Client: The target is the polymer-forming cytoskeletal protein from Moraxella, or possibly one domain of it.

Target sequence: MKALFKTLAMGSVVAMALVGTAHAGDVTCSSTLGKQRIDGDVVVRGTCTLNGTTVDGNVKVYQGGKLIIKNATIDGDVQADKASSVSVTGGAVNGNIQVKQSSSVRINGVRVDGDIQLFDNRGSVRAERNTVDGNLQCKGNTKQVTGQANRVNGNKEDQCKAL

Starting binder: MISMSEIMDLRSRLDRRNPELNALYNALWDLRQRRDRRGGREAEELDREARRLAEEYRRLQEEYRRRRQ

Predicted starting complex, target first:
């Protein structure tokens, strides 16, 4: 068995990622990750589901990405810029949830140690039943932000004052 | 002008545990939000300030990495 076969099996996906994005610690996710621990960041450009996953780093959603998080534990931030959708249900985020200039956003039943910041999103935006140690800030979103029953230790601001 | 992608790329996984790095990152996010709502000279000043904060972030980030070794 030759190292060439190992390289080709990993290289078809990883080699393209290694040129621009996959330096030490990053995992590019375009499918479903189950219960496992990622010792690094998760990068999302396609459709990614984190189902019960533990991520020691950040989850970063770039243009066009679709992120679905179910009952995960994220030690860093969840960050999205120009995503097609971001859905976070259950679990915990020890950093911030920051979603800017994206389409639809749902943040439901999550414990967030930092802030939730939902800025300039064009689709439906919902934040409901979250526990937030920082602020819940919703600015410049095209549609009315919906949801209720958020417990926010900091402030509920702007479009999210009543949530 | 520093982009949101560049700001997101700045942030390393352990940075949120350092209060100074965390505060600078949140300030960069806020500046970028305010910059998007402005034009002309005000936008240019916010761009310059964001570049200054990004440079400070990188400097402190490097210092923080050294202390952990």
């Amino acid at each position: 068995m030759k190292a060439l076969f190992k390289t080709l099996a990993m290289g078809s996906v990883v080699a393209m990622a290694l040129v621009g994005t996959a330096h030490a610690g990053d995992v590019t996710c375009s499918s479903t990750l189950g219960k496992q621990r990622i010792d690094g960041d998760v990068v999302v450009r396609g459709t990614c589901t984190l189902n019960g996953t533990t991520v020691d780093g950040n989850v970063k959603v770039y243009q066009g990405g679709k992120l679905i998080i179910k009952n995960a534990t994220i030690d860093g931030d969840v960050q999205a810029d120009k995503a097609s959708s971001v859905s976070v249900t259950g679990g915990a985020v020890n950093g911030n949830i920051q979603v800017k200039q994206s389409s639809s956003v749902r943040i439901n039943g999550v414990r967030v140690d930092g802030d939730i910041q939902l800025f300039d999103n064009r689709g439906s935006v919902r934040a409901e039943r979250n526990t937030v140690d920082g602020n819940l800030q919703c600015k410049g979103n095209t549609k009315q932000v919906t949801g209720q029953a958020n417990r926010v230790n900091g402030n509920k601001e702007d479009q999210c004052k009543a949530l | 002008m520093i982009s949101m992608s560049e700001i997101m790329d700045l942030r390393s996984r352990l940075d949120r545990r350092n209060p100074e790095l965390n505060a600078l990152y949140n300030a960069l996010w806020d500046l970028r939000q305010r910059r998007d709502r402005r034009g002309g000279r005000e936008a240019e000043e916010l761009d310059r300030e964001a570049r200054r904060l990004a440079e400070e972030y990188r400097r402190l980030q490097e210092e923080y990495r050294r202390r952990r070794q």

Consultant: Every structure and effect on binding here is a computer prediction, and none is measured.

Client: If the binder edit D36→E is adopted, is it worth keeping?

Consultant: Not especially; predicted binding barely changes. In the binder's third helix, D36 forms a salt bridge with target K100. The longer glutamate rests against that lysine instead and hydrogen-bonds to target Q101. It looks like an even trade, and the starting design remains the current lead.

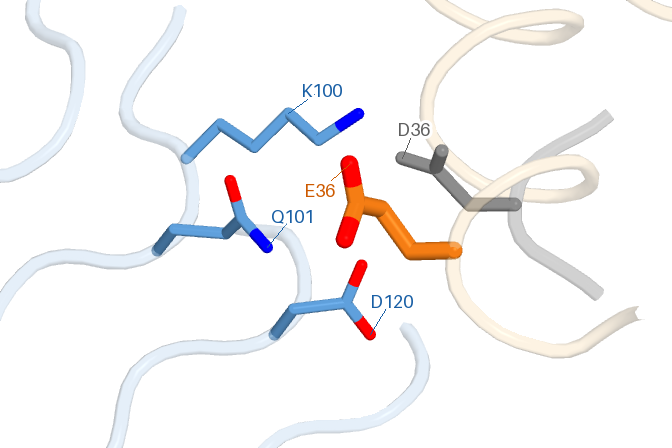
D36→E near target K100, Q101 and D120, with the old side chain gray, the new one orange and target residues blue. Each close-up shows one of several predicted models, with close polar atoms joined by dashes; the description keeps to bonds found in a majority of the models.

Client: With R17→H, does binding suffer?

Consultant: No, it is predicted to hold steady. R17, in the second helix, pairs with target D75, whereas histidine makes no lasting contact. That salt bridge seems dispensable, but there is no gain, so the current lead stands.

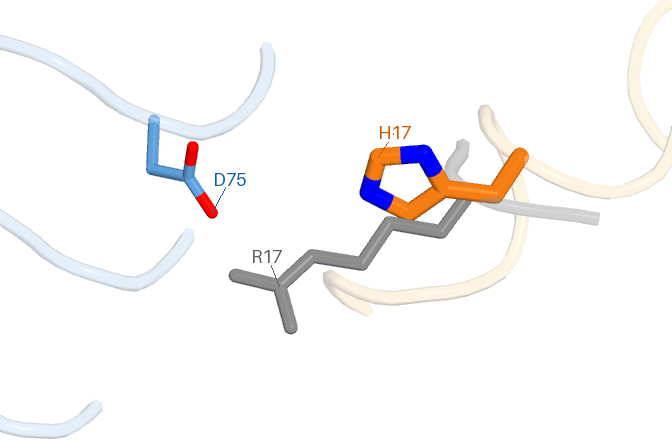
R17→H beside target D75.

Client: What do you expect S5→T + R11→V + R16→G to do to binding strength?

Consultant: Probably weaken it, and the model cannot place this variant with confidence. Before the edits, S5 only grazes target Y62, but loop residue R11 pairs with target D77, and R16 grips the target loops around D75 and N94. Losing both arginines' polar contacts is a plausible cause, though no single edit can be blamed. All three are dropped.

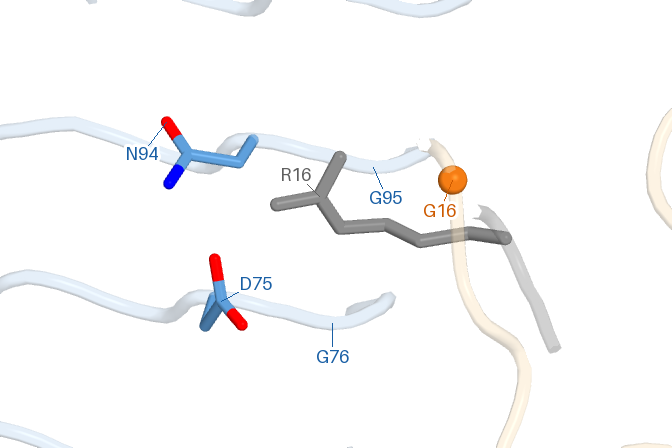
R16→G, laid onto the earlier design's pose, with target D75, G76, N94 and G95.

Client: Is binding better after R11→N + Q33→D, or not?

Consultant: Better, the prediction says, and this becomes the current lead. N11 swaps the arginine's salt bridge to target D77 for a hydrogen bond, and its backbone bond moves from target N58 to K60. In the third helix, D33 keeps the glutamine's packing on target F119 and adds salt bridges to target K100 and K139. An acid plausibly suits those lysines despite the target's D120 nearby, but the two edits share the credit.

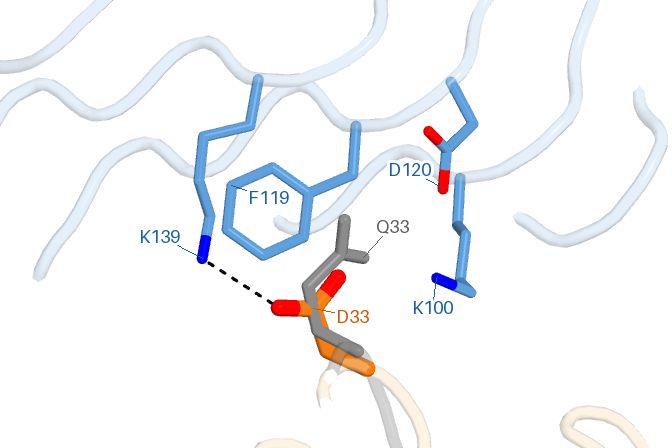
Q33→D among target K100, F119, D120 and K139.

Client: Would R13→P + D15→S be worth keeping?

Consultant: Yes, predicted binding improves, and both join the current lead. At the start of the second helix, P13 gives up the arginine's salt bridge to target D39 and sits against target G40, D41 and G57. Position 15 has no stable contact before or after. Binder S12 gains a backbone hydrogen bond to target N58, while binder R17 loses its salt bridge. This stretch may settle differently on the target, though either edit could be responsible.

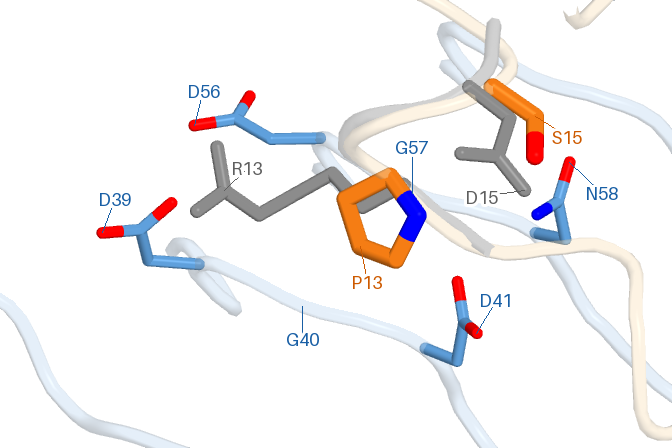
R13→P + D15→S with target D39, G40, D41, D56, G57 and N58.

Client: If we make M8→F + R16→N + Y25→F, does binding suffer?

Consultant: Yes, badly, by prediction, and no reliable bound arrangement emerges. In the current lead, M8 of the first helix lies across target K60, Y62, Q79 and D81. R16 hydrogen-bonds to the backbone of target N94, and Y25 of the third helix to target Q79. A rigid ring may not fit where methionine does, asparagine has less reach than arginine, and phenylalanine lacks tyrosine's hydroxyl. Any of these could contribute, and none is kept.

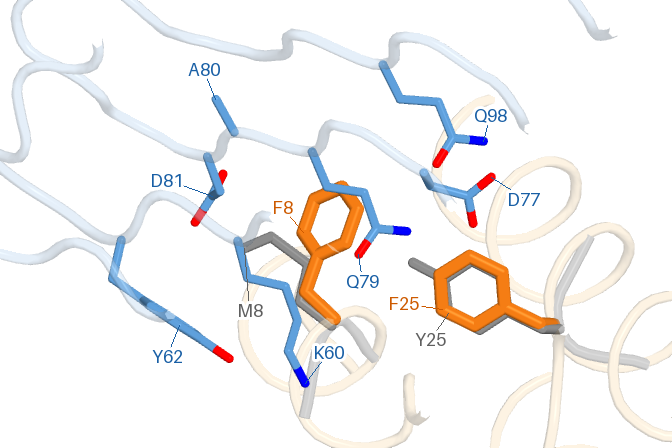
M8→F and Y25→F, laid onto the earlier design's pose, with target K60, Y62, D77, Q79, A80, D81 and Q98.

Client: What effect do you expect from N11→D alone?

Consultant: Probably much weaker binding, with the binder's placement left uncertain. N11 hydrogen-bonds to target D77 and Q79. Aspartate is nearly the same shape, but its side chain cannot donate a hydrogen bond and would put a negative charge beside that D77. Arginine and asparagine are both donors, which may be why they fit here. N11 stays.

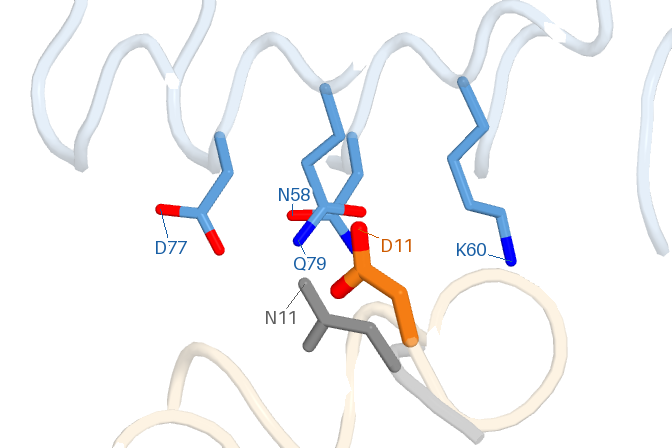
N11→D, laid onto the earlier design's pose, with target N58, K60, D77 and Q79.

Client: Is binding better after A50→L?

Consultant: Yes, the model favors it, and it enters the current lead. Neither residue, in the fourth helix, has a steady contact with the target. The only new encounter brings binder R32 near the like-charged target K100, which hardly explains a gain. Leucine may help the binder's helices pack together, but that is conjecture.

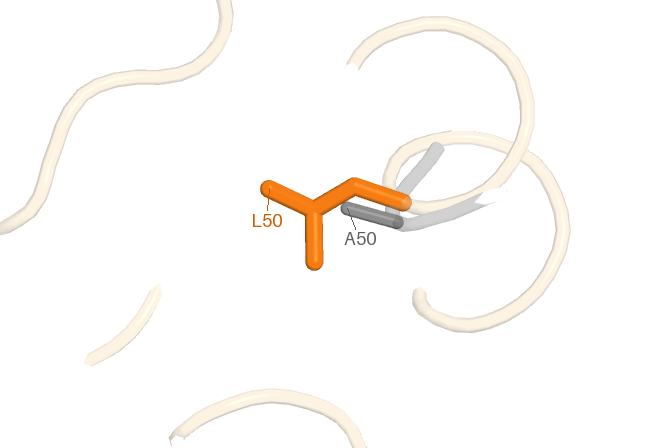
A50→L, with no target residue close enough to draw.

Client: Is L60→E worth adopting?

Consultant: No, predicted binding declines sharply, so the leucine stays. This fourth-helix position is also away from the target, yet contacts shift. Binder M8 stops packing on target K60, and binder S12 and P13 each lose a contact, although binder R17 regains target D75. I infer that a charge in place of leucine unsettles the fold that holds the binding face.

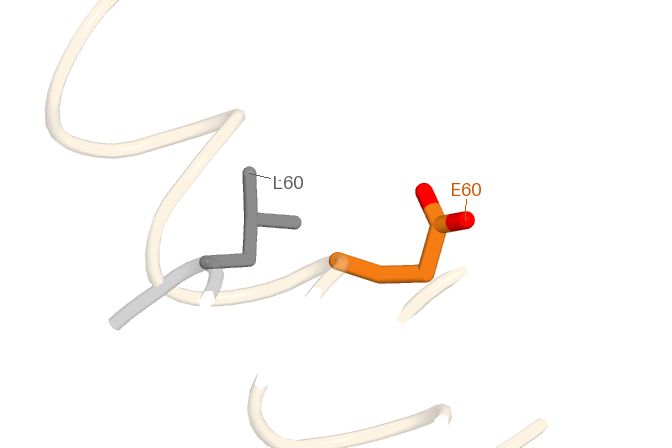
L60→E, with no target residue in range.

Client: Would Y25→Q + R37→E hurt binding?

Consultant: Yes, it is predicted to suffer greatly, and both are discarded. Q25 only brushes target Q79, losing the tyrosine's hydrogen bond. R37, in the third helix, forms a salt bridge with target D120 and leans on target K139. Glutamate loses the bridge and scarcely reaches the lysine, so it gains little from the opposite charge. Binder M8, S12 and R16 shed contacts too, and the blame cannot be divided between the edits.

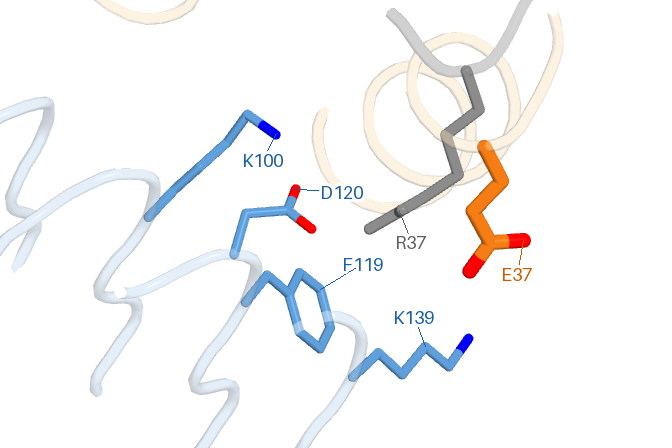
R37→E near target K100, F119, D120 and K139.

Client: What should S5→A + E20→R + Q61→L do to binding?

Consultant: Probably strengthen it, so all three pass into the current lead. A5 packs on target Y62 as the serine does in the preceding design, and a methyl group suits an aromatic ring. Positions 20 and 61, in the third and fourth helices, make no steady target contact either way. The backbone hydrogen bond to target N58 shifts from binder S12 to N11. These small changes don't reveal which edit helps.

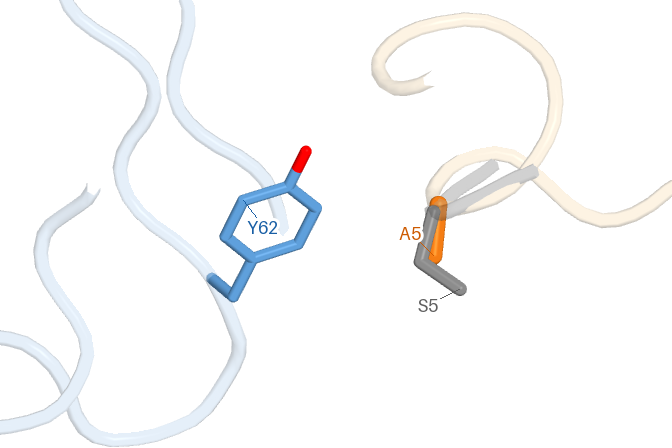
S5→A against target Y62.

Client: Is binding better after L28→M, or not?

Consultant: It's predicted to be far worse, so L28 remains. Neither side chain at this third-helix position engages the target, and the only loss is binder M4's packing on target K100. The contacts don't account for so large a drop. Perhaps the branched leucine supports the helices in a way methionine cannot.

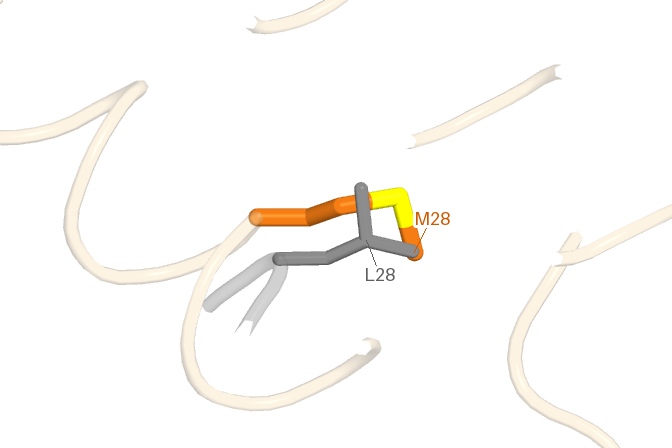
L28→M, with no target residue near enough to show.

Client: Would Y25→F by itself be worth keeping?

Consultant: No, modelled binding declines. Without the hydroxyl, the hydrogen bond to target Q79 disappears and the ring merely skims target D77 and Q79. Binder M8 also loses touch with target A80. Since glutamine misses that bond too, the site seems to want a polar group at tyrosine's reach. Y25 stays.

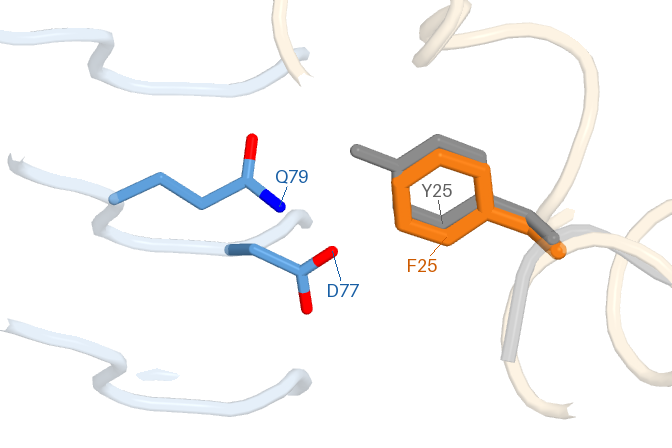
Y25→F beside target D77 and Q79.

Client: Does binding suffer with S12→D?

Consultant: No, it is expected to hold steady. Both serine and aspartate at this loop position make only a glancing contact with target N58. The charge that is so costly at position 11 is tolerated one residue along, presumably because this side chain is hardly engaged. The current lead keeps S12.

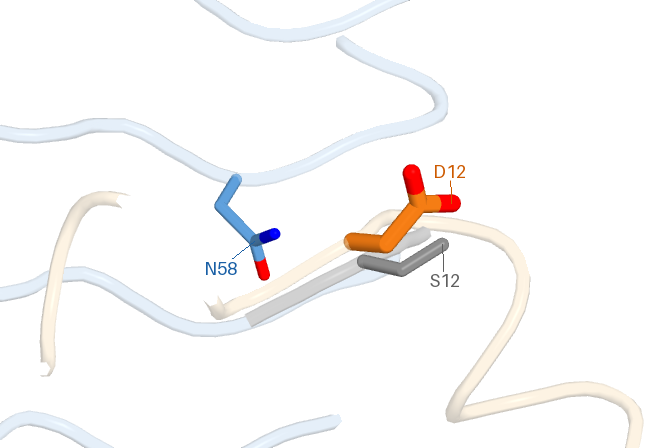
S12→D near target N58.

Client: What do you expect from restoring the arginine with P13→R?

Consultant: Probably nothing much. Arginine recovers its salt bridge with target D39 and trades packing on target D41 for G40, while binder N11 loses its backbone bond to target N58. Proline is retained, but it appears inessential here, which cautions against crediting it alone for the earlier gain.

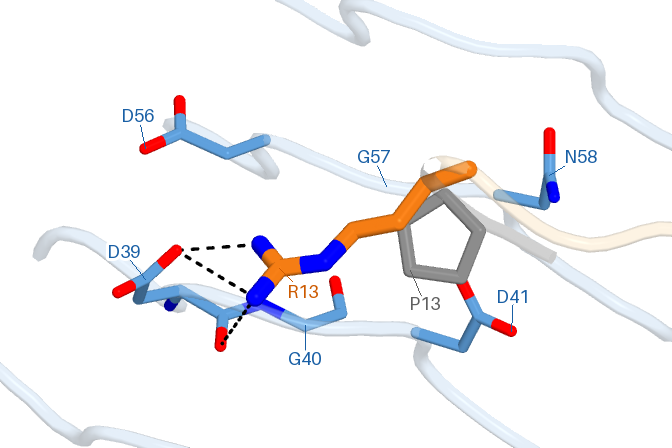
P13→R with target D39, G40, D41, D56, G57 and N58.

Client: Is binding better after M8→E + N11→D + W29→F?

Consultant: No, the prediction is far worse, with no trustworthy placement on the target. N11→D is already very damaging alone in an earlier design and may suffice. In addition, glutamate puts a charge where M8 packs beside target D81, and phenylalanine cannot make the hydrogen bond that W29, in the third helix, gives to target Q117. Their separate costs are unknown, and the current lead is unchanged.

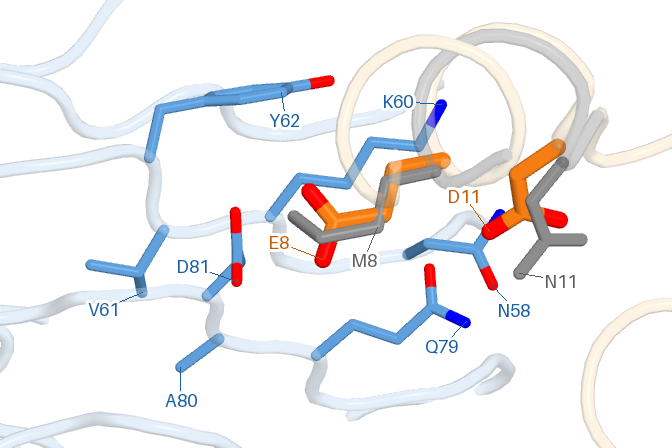
M8→E and N11→D, laid onto the earlier design's pose, with target N58, K60, V61, Y62, Q79, A80 and D81.

Client: Should we adopt P13→R + N26→D + D33→Q?

Consultant: No, predicted binding falls. R13 again pairs with target D39, and position 26 in the third helix barely reaches target N96 in either form. Q33 keeps its packing on target F119, but replaces the salt bridges to target K100 and K139 with a hydrogen bond and packing on K100. As P13→R is neutral alone, I suspect those lost bridges, though N26→D cannot be excluded.

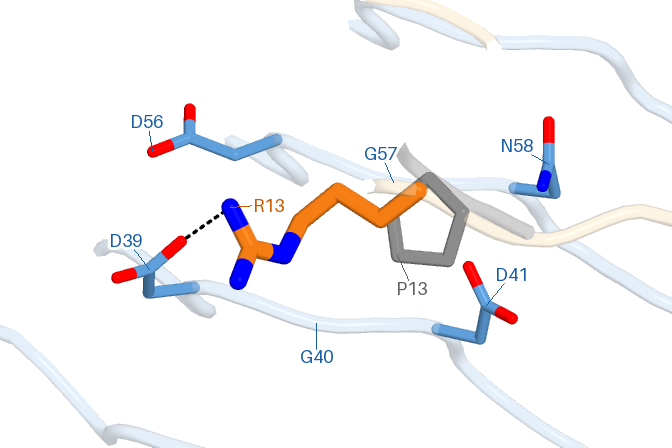
P13→R shown with target D39, G40, D41, D56, G57 and N58.

Client: If R32→V is made, does binding suffer?

Consultant: No, it is actually predicted to improve, and valine joins the current lead. R32, in the third helix, presses its positive side chain against target K100. The short, neutral valine hardly touches that lysine. Relieving the repulsion is the likely benefit, especially as binder D33 and D36 pair with the same lysine.

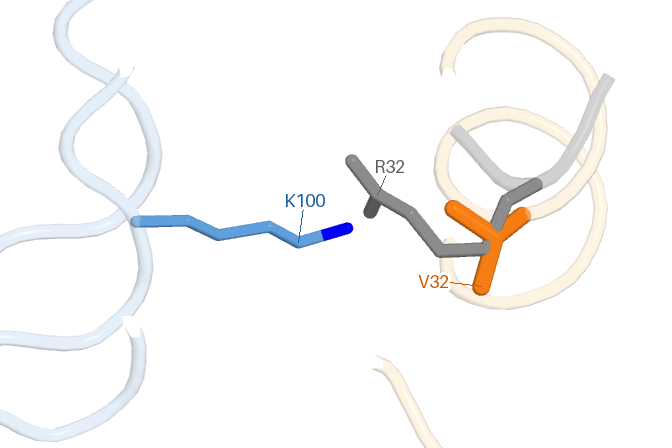
R32→V beside target K100.

Client: What would you expect M4→R to do to binding strength?

Consultant: Probably weaken it. M4, in the first helix, packs on target D81 and K100. Arginine gains a salt bridge with D81, but leaves K100 and approaches the positive target K82. Binder M8, N11 and W29 each lose a contact, though W29 picks up target K100. The new bridge apparently doesn't repay the repulsion and rearrangement, so M4 stays.

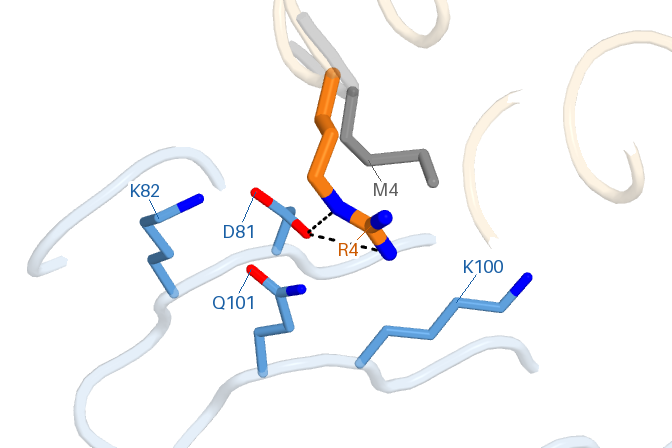
M4→R among target D81, K82, K100 and Q101.

Client: Which design comes out best overall?

Consultant: The one from the R32→V round, which is predicted to bind far better than the start and has a confidently modelled interface. It carries S5→A + R11→N + R13→P + D15→S + E20→R + R32→V + Q33→D + A50→L + Q61→L.

Final binder: MISMAEIMDLNSPLSRRNPRLNALYNALWDLVDRRDRRGGREAEELDRELRRLAEEYRRLLEEYRRRRQ

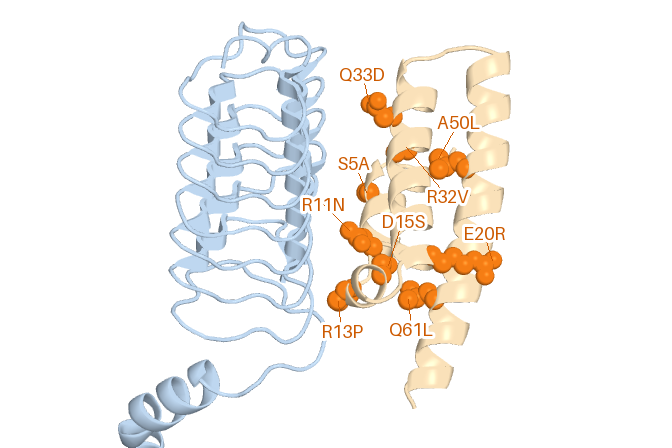
The final complex, with the target pale blue, the binder pale orange and side chains that differ from the start as orange spheres.

Client: So what does this target want from a binder?

Consultant: The predictions favor uncharged packing and well-placed hydrogen bonds across its strands. Binder M4, A5 and M8 cover the patch around target K60, Y62 and D81, with binder D9 bonding to Y62. Position 11 suits a hydrogen-bond donor such as asparagine facing target D77 and Q79, and position 25 suits tyrosine, whose hydroxyl reaches Q79. Binder R16 holds the backbone of target D75 and N94, and binder W29 bonds to target Q117, though neither is tested alone.

Around target K100 and K139, the predictions favor acids at binder positions 33 and 36, a neutral residue at 32, and arginine at 37 to meet target D120. Binder positions 12, 13 and 17 tolerate the substitutions tried singly. Away from the interface, leucine is preferred at binder positions 28, 50 and 60, possibly to support the fold. The things to avoid are aspartate at 11, losing the hydroxyl at 25, and arginine at 4 or 32, near the target's lysines.